How does an antibody grip a surface where charges of both signs crowd around small greasy patches? That is the problem on this GTP pyrophosphokinase from Pseudomonadota, whose helices and loops mix arginines, acids and hydrocarbon side chains. Covering a charge strips away its water, a cost the interface has to repay.

The target sequence: MVLIEMALQRALSAYMGKVDKAGMPYILHPLRLMARFTDPFEQAVSLLHDVIEDSDTTAEDLLNEGFPEFVVEVVVILSRRRGESYADFIERICLNPLARKIKLADIEDNLNVLRLASLGESDLRRVSKYHQAWKRLSTFEAGQ

The starting antibody Fv: VH: QITLKESGPTLVKPTQTLTLTCTVSGFSVTDASVHWIRQPPGKALEWLGVISPDGDKAYNAAFMSRLTITKDNSKNQVVLTMNNMDPVDTATYYCARTDPDSPAFAYWGQGTLVTVSS VL: DIQMTQSPSSLSASVGDRVTITCKASQDVGSFLAWYQQKPGKAPKLLIYDASDRYTGVPDRFSGSGYGTDFTFTISSLQPEDIATYFCQQSARAQFTFGQGTKLEIK

Co-folded model of the target and the binder:
Amino acid sequence: MVLIEMALQRALSAYMGKVDKAGMPYILHPLRLMARFTDPFEQAVSLLHDVIEDSDTTAEDLLNEGFPEFVVEVVVILSRRRGESYADFIERICLNPLARKIKLADIEDNLNVLRLASLGESDLRRVSKYHQAWKRLSTFEAGQ
Amino acid sequence: QITLKESGPTLVKPTQTLTLTCTVSGFSVTDASVHWIRQPPGKALEWLGVISPDGDKAYNAAFMSRLTITKDNSKNQVVLTMNNMDPVDTATYYCARTDPDSPAFAYWGQGTLVTVSS
Amino acid sequence: DIQMTQSPSSLSASVGDRVTITCKASQDVGSFLAWYQQKPGKAPKLLIYDASDRYTGVPDRFSGSGYGTDFTFTISSLQPEDIATYFCQQSARAQFTFGQGTKLEIK
Repeated sequence: MVLIEMALQRALSAYMGKVDKAGMPYILHPLRLMARFTDPFEQAVSLLHDVIEDSDTTAEDLLNEGFPEFVVEVVVILSRRRGESYADFIERICLNPLARKIKLADIEDNLNVLRLASLGESDLRRVSKYHQAWKRLSTFEAGQ
Repeated sequence: QITLKESGPTLVKPTQTLTLTCTVSGFSVTDASVHWIRQPPGKALEWLGVISPDGDKAYNAAFMSRLTITKDNSKNQVVLTMNNMDPVDTATYYCARTDPDSPAFAYWGQGTLVTVSS
Repeated sequence: DIQMTQSPSSLSASVGDRVTITCKASQDVGSFLAWYQQKPGKAPKLLIYDASDRYTGVPDRFSGSGYGTDFTFTISSLQPEDIATYFCQQSARAQFTFGQGTKLEIK
């Protein structure tokens, strides 16, 4: 698939050399998310969901590489802005069905604390934040 | 300090279009969603709709056919447009946003009473 | 739509009394339930969010409880400044809905 291959290539480029909180290659996180979906757009968004937030990649870069505008828009929605509170971020994600679906998967992967060597105070605060966001996203239904 | 303020006409004739503007300060309309909520005299609050920083919108189904919410990022304003006004639309109109730490309406404008009559 | 039904519609109590207002949702709203105070001519003021959490600056006498469809709001010791109308509101579904309100007066 051209789309999934484009997304894999961009994700590898953006995440090269980065590690998660457990010290594992960061690329494994978007790969786990991608594997939860069969729809190519959901898979592409899963692979790309952190590239704007966690690398020098911009929305314009993604558009210039030929990603569909719809995919880029959802990746932008999933990218937390500087100065934005986490609750405000979650509320705007609620309004987009695809963003909500991907963010739920993202939070569920982040809540797998068994990958961590230990749980400190900062980890517990992060788990609490993710649990609240998960409850909000999983029970929210947008009207139109 | 987060503030919201509604402005626009206070008297509208039936069939006319209502346009209200919410001017916000202490935050940007590019950083948080803004909601419109109204209250007919002596009645419950009615949620009308929302616009997100990304321009995504949701509307109350009962008003969706005649309601439009837009924003002007450079002016830090959100605009409510409601077509074909009827006397039953007489209400105090509020703009509001949720608290940065919870999905509850912590910040409200002072409200503006819009009367729809001949 | 999720209908929010409050009881009672009005009540009168003395300073120092315990006041209880109930709110019933027509569908499960989980913990996504808020309570507001509104005084005449003023915008609503958030008191309780997430069914039981007091918003910043709200006095300890105000509390909320419940989950799912049945919710309770309590003022443990009524004060003169608590004369207002109180509303519940669900935020579980995007067509957010409010109760009709309970008008509270002091004897």

Every structure and binding outcome here is predicted, not measured. Antibody residues are labelled heavy or light and numbered sequentially along each chain; all other residues belong to the target. Each mutant is built on the working design, the best one so far.

## Mutant 1: heavy D31L

What happens when an aspartate in CDR-H1 becomes leucine?

Prediction: Heavy D31L is expected to improve binding greatly, and this mutant becomes the working design. The aspartate only brushes the target's Arg81, Glu84 and Asp88, while leucine rests against Arg81 and Gly83. The gain probably comes from a closer nonpolar fit, perhaps helped by removing a negative charge near two acids.

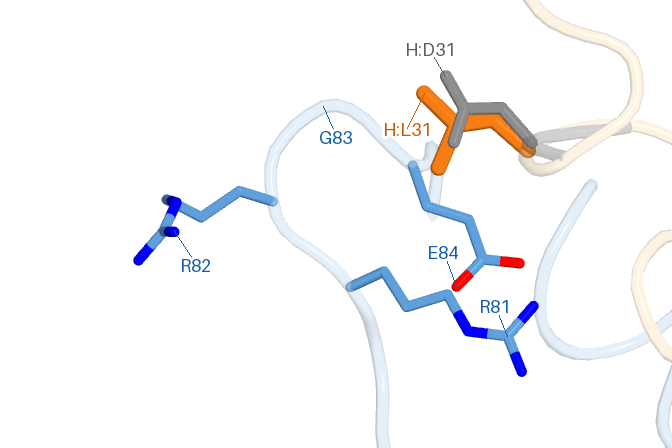
Heavy D31L, with the old side chain in gray, the new one in orange, and target residues Arg81 to Glu84 in blue. Dashes in these pictures mark polar contacts in a single prediction; the text counts only contacts that most of the models share.

## Mutant 2: heavy A32R

How does arginine fare in place of the neighboring alanine?

Prediction: With heavy A32R, the antibody is far less likely to bind, by the model. Alanine hardly reaches Asp88. The arginine lies against it and forms a salt bridge, but heavy Arg97 loses its own bridge to that acid. The new pair seems to displace a more useful one.

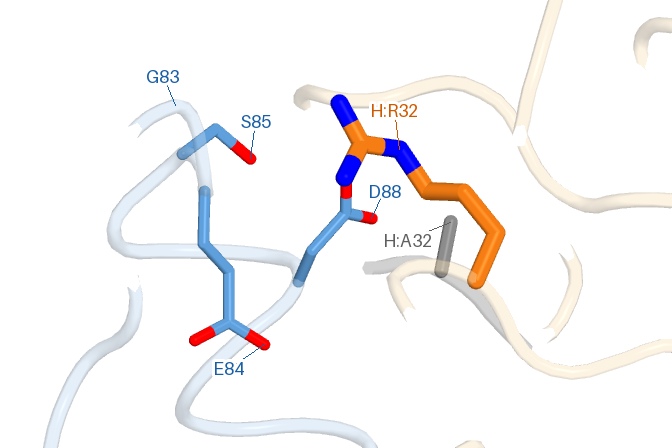
Heavy A32R beside the target's Gly83, Glu84, Ser85 and Asp88.

## Mutant 3: heavy L31F

What if the new leucine becomes aromatic?

Prediction: Heavy L31F is predicted to impair binding severely. Leucine's packing against Arg81 and Gly83 gives way to glancing contacts with Arg82, Glu84 and Asp88. Both side chains are hydrophobic, so shape appears to matter here.

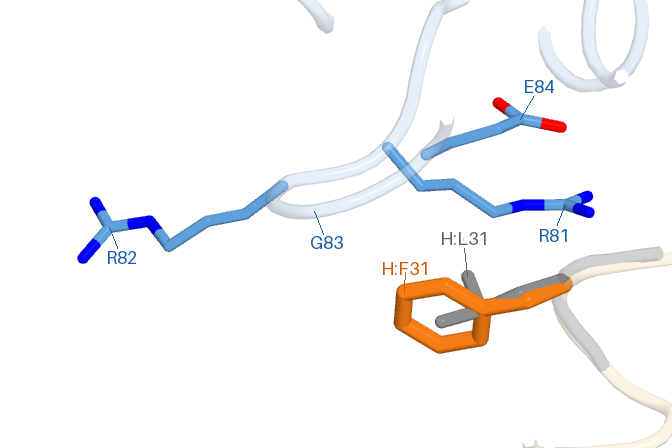
Heavy L31F at the target loop from Arg81 to Glu84.

## Mutant 4: heavy Y59R

What does trading a CDR-H2 tyrosine for arginine do?

Prediction: Heavy Y59R leaves modelled binding about the same and is not kept. Either side chain merely grazes Gln144, the target's last residue, which suggests a peripheral position.

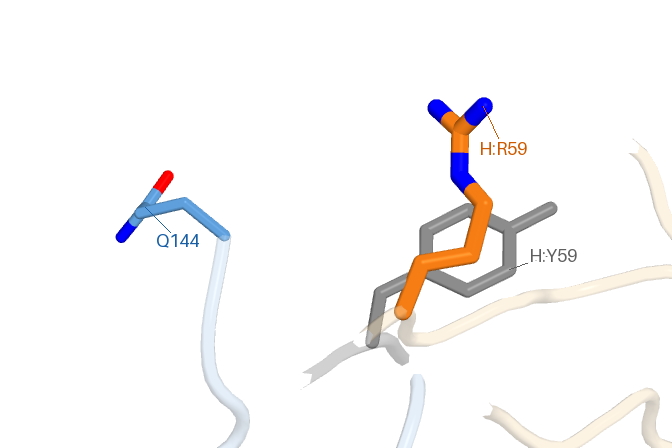
Heavy Y59R near the target's Gln144.

## Mutant 5: heavy D54E

What follows from lengthening a CDR-H2 acid by one carbon?

Prediction: The model makes heavy D54E much less likely to bind. Like aspartate, glutamate sits against Ile77 and forms salt bridges with Arg81 and Arg92, so the contacts do not explain the drop. The extra length may be awkward to accommodate.

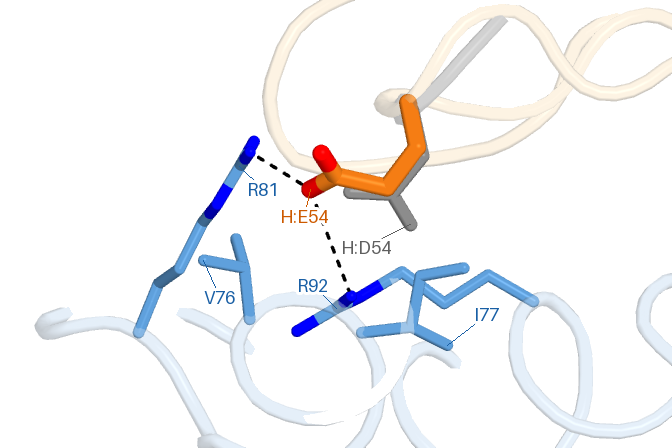
Heavy D54E among the target's Val76, Ile77, Arg81 and Arg92.

## Mutant 6: heavy S33T

And if a CDR-H1 serine gains a methyl group?

Prediction: Expected binding is essentially unchanged by heavy S33T, so serine stays. Serine skims Arg92; threonine also skims Glu91 and Leu95, without engaging any of them firmly.

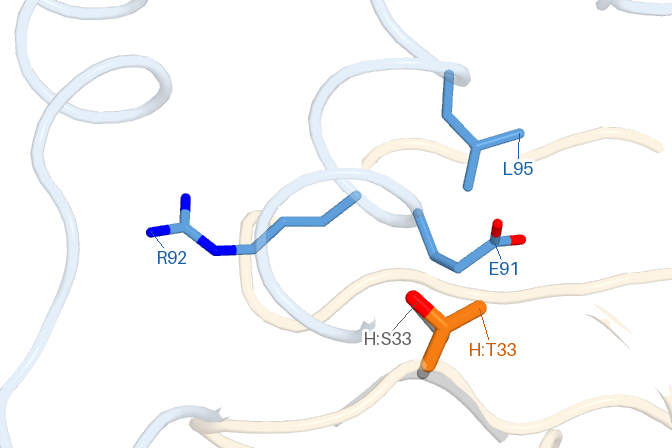
Heavy S33T with the target's Glu91, Arg92 and Leu95.

## Mutant 7: heavy D54W and light A94M

How does the interface respond to larger side chains in both chains?

Prediction: Together, heavy D54W and light A94M are predicted to impair binding sharply. In the working design, heavy Asp54 bridges Arg81 and Arg92, while light Ala94 contacts Phe140 and Ala142 and shares a backbone hydrogen bond with Glu141. The mutant cannot be placed reliably on the target. Losing the acid is a plausible cause, but the two effects cannot be separated.

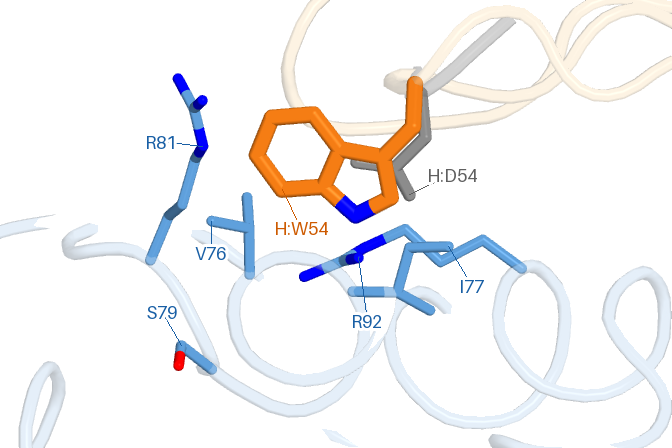
Heavy D54W with target residues including Ile77, Arg81 and Arg92.

## Mutant 8: heavy S52L and heavy T98R

What about leucine in CDR-H2 alongside arginine in CDR-H3?

Prediction: Heavy S52L with heavy T98R is far less likely to bind, by the model. The original serine nestles against Arg92, and the threonine lightly touches Asp88 and Glu91. No dependable bound structure emerges for the mutant. Either larger side chain could be crowding the interface.

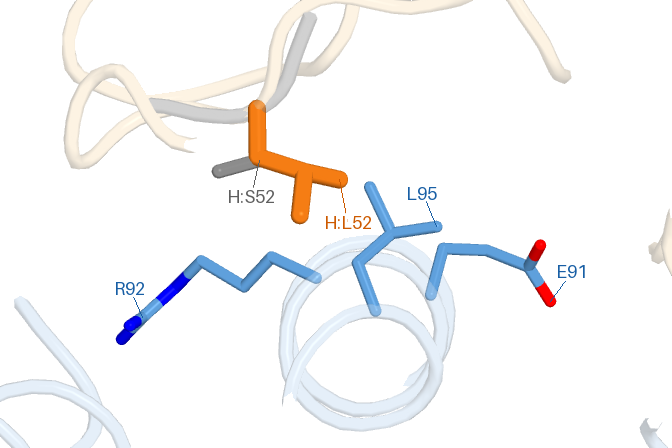
Heavy S52L, overlaid on the working design's pose, near the target's Glu91, Arg92 and Leu95.

## Mutant 9: heavy L31R

How does a positive charge compare with the CDR-H1 leucine?

Prediction: Heavy L31R is predicted to impair binding. Arginine still leans on Arg81 and adds a hydrogen bond to the Arg82 backbone, but it gives up the packing against Gly83 and brings its charge close to Arg81. Repulsion may outweigh the new bond.

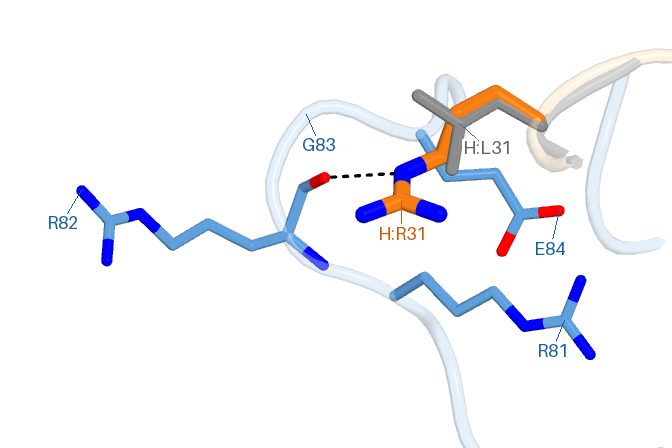
Heavy L31R alongside target residues Arg81 to Glu84.

## Mutant 10: heavy P100N and light F96D

What happens when both CDR3 loops become more polar?

Prediction: Binding is much less likely with heavy P100N and light F96D, according to the model. The asparagine preserves proline's backbone hydrogen bond to Ser85. Light Phe96 lies against Phe140, whereas the aspartate finds no lasting partner. That loss may contribute, though neither substitution is tested alone.

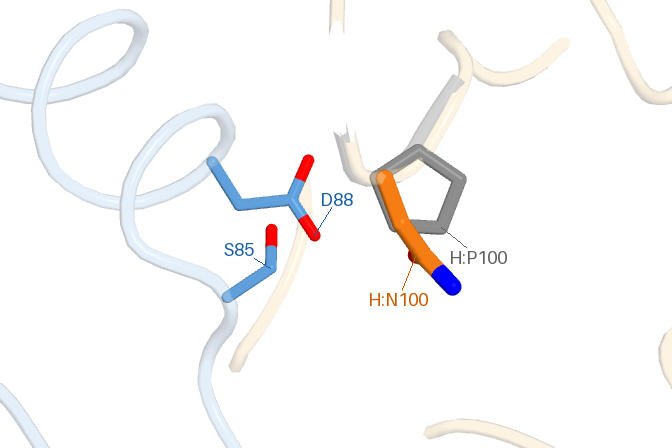
Heavy P100N beside the target's Ser85 and Asp88.

## Mutant 11: heavy L31I and heavy P53L

What is the effect of pairing two aliphatic substitutions?

Prediction: Heavy L31I plus heavy P53L is expected to impair binding greatly. Beforehand, heavy Leu31 meets Arg81 and Gly83, and heavy Pro53 presses against Arg92. Afterward, the antibody's placement is too uncertain to read contacts. Isoleucine's branching or the loss of proline's rigidity could be responsible.

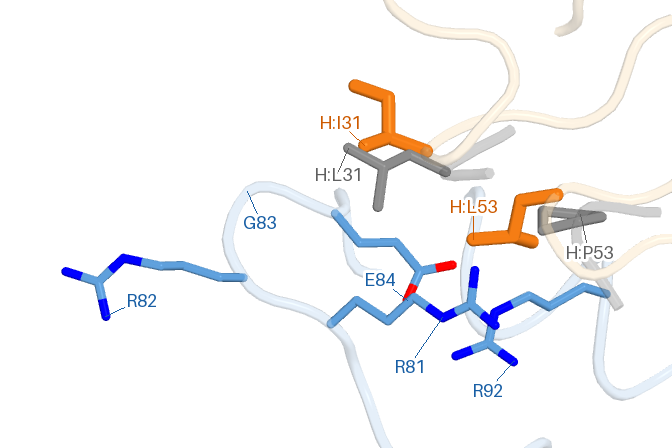
Heavy L31I and heavy P53L with target residues Arg81 to Glu84 and Arg92.

## Mutant 12: light F32E

How does an acid do in place of a CDR-L1 ring?

Prediction: By the model, light F32E makes binding far less likely. Phenylalanine lies across Lys135 and Arg136. Glutamate packs only against Arg136 and forms a salt bridge with it, while light Ser31 gains a hydrogen bond to Lys135. Covering the hydrocarbon stems of these basic residues seems to be worth more than the added polar bonds.

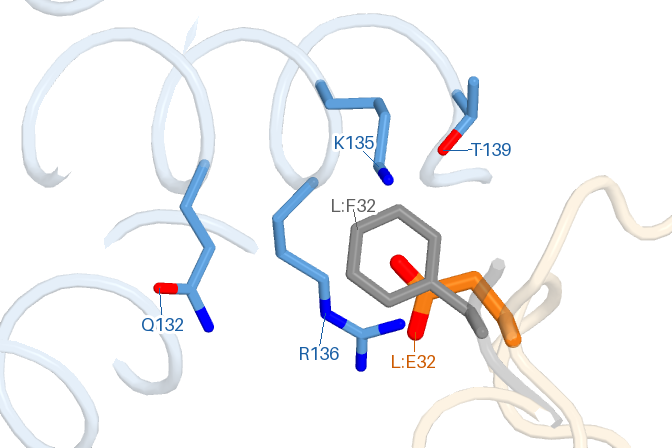
Light F32E facing the target's Gln132, Lys135, Arg136 and Thr139.

## Mutant 13: heavy S102N and light F96R

What comes of asparagine in CDR-H3 with arginine in CDR-L3?

Prediction: Heavy S102N with light F96R is predicted to improve binding, and both join the working design. Heavy residue 102 makes only faint contact with Ala87, before and after. Light residue 96 exchanges packing against Phe140 for a salt bridge to Glu91, despite sitting near the positive Arg136. Heavy Leu31 also gains contact with Glu84. Pairing a previously unbridged acid may explain the gain, but the credit belongs to the two substitutions jointly.

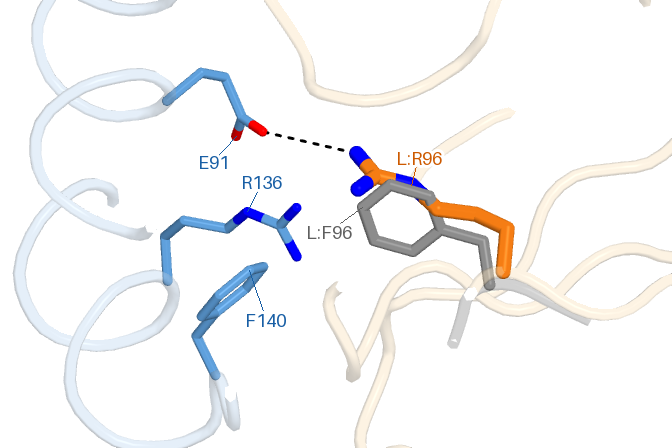
Light F96R among the target's Glu91, Arg136 and Phe140.

## Mutant 14: heavy S33Y

What does tyrosine do in place of heavy Ser33?

Prediction: Heavy S33Y is expected to impair binding severely and is set aside. Serine just reaches Arg92, while the tyrosine mutant has no trustworthy docked position. Since threonine is tolerated, there is probably room only for a small side chain.

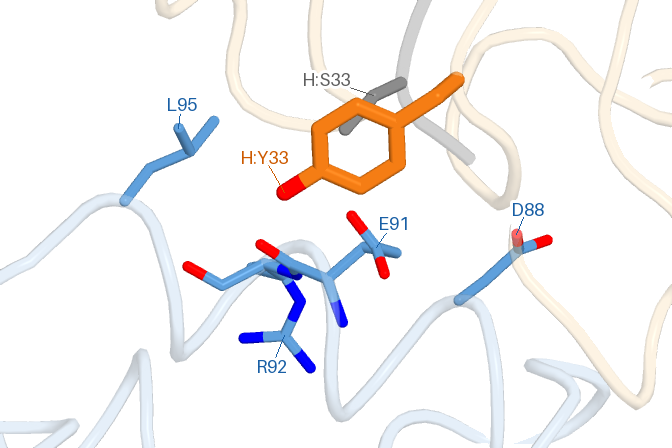
Heavy S33Y with the target's Asp88, Glu91, Arg92 and Leu95.

## What this target wants

The best design carries heavy D31L, heavy S102N and light F96R, and by the model it is far more likely to bind than the starting antibody.

Its sequence: VH: QITLKESGPTLVKPTQTLTLTCTVSGFSVTLASVHWIRQPPGKALEWLGVISPDGDKAYNAAFMSRLTITKDNSKNQVVLTMNNMDPVDTATYYCARTDPDNPAFAYWGQGTLVTVSS VL: DIQMTQSPSSLSASVGDRVTITCKASQDVGSFLAWYQQKPGKAPKLLIYDASDRYTGVPDRFSGSGYGTDFTFTISSLQPEDIATYFCQQSARAQRTFGQGTKLEIK

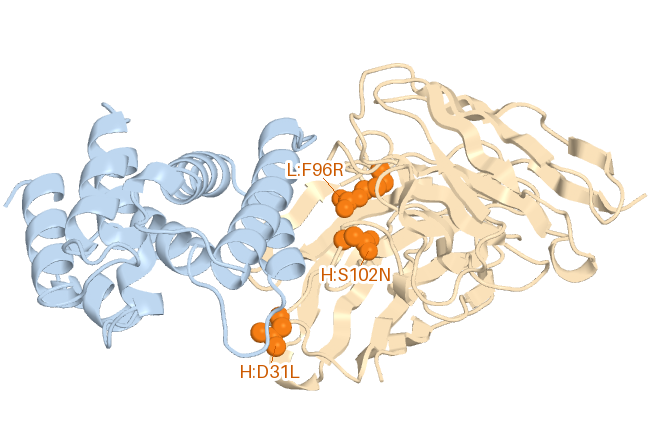
The final complex, with the target in pale blue, the antibody in pale orange and the substituted side chains as orange spheres.

The predictions favor specific partners for the target's charges: heavy Asp54 for Arg81 and Arg92, heavy Arg97 for Asp88, and light Arg96, favored together with heavy Asn102, for Glu91. Backbone hydrogen bonds from heavy Thr30, heavy Pro100 and light Ser91 support these pairs.

They also favor nonpolar packing, even against charged residues. Leucine suits heavy position 31 beside the Arg81 loop, and phenylalanine suits light position 32 over Lys135 and Arg136. Heavy Pro53 and heavy Pro103 cover Arg92 and Arg136, while heavy Val50 and light Ala94 meet Leu95 and Phe140.

The predictions disfavor charged residues or phenylalanine at heavy 31, a rival for Asp88 at heavy 32, bulk at heavy 33, a longer acid at heavy 54 and an acid at light 32. A new salt bridge looks most promising where it reaches an unpaired charge and leaves the existing pairs intact.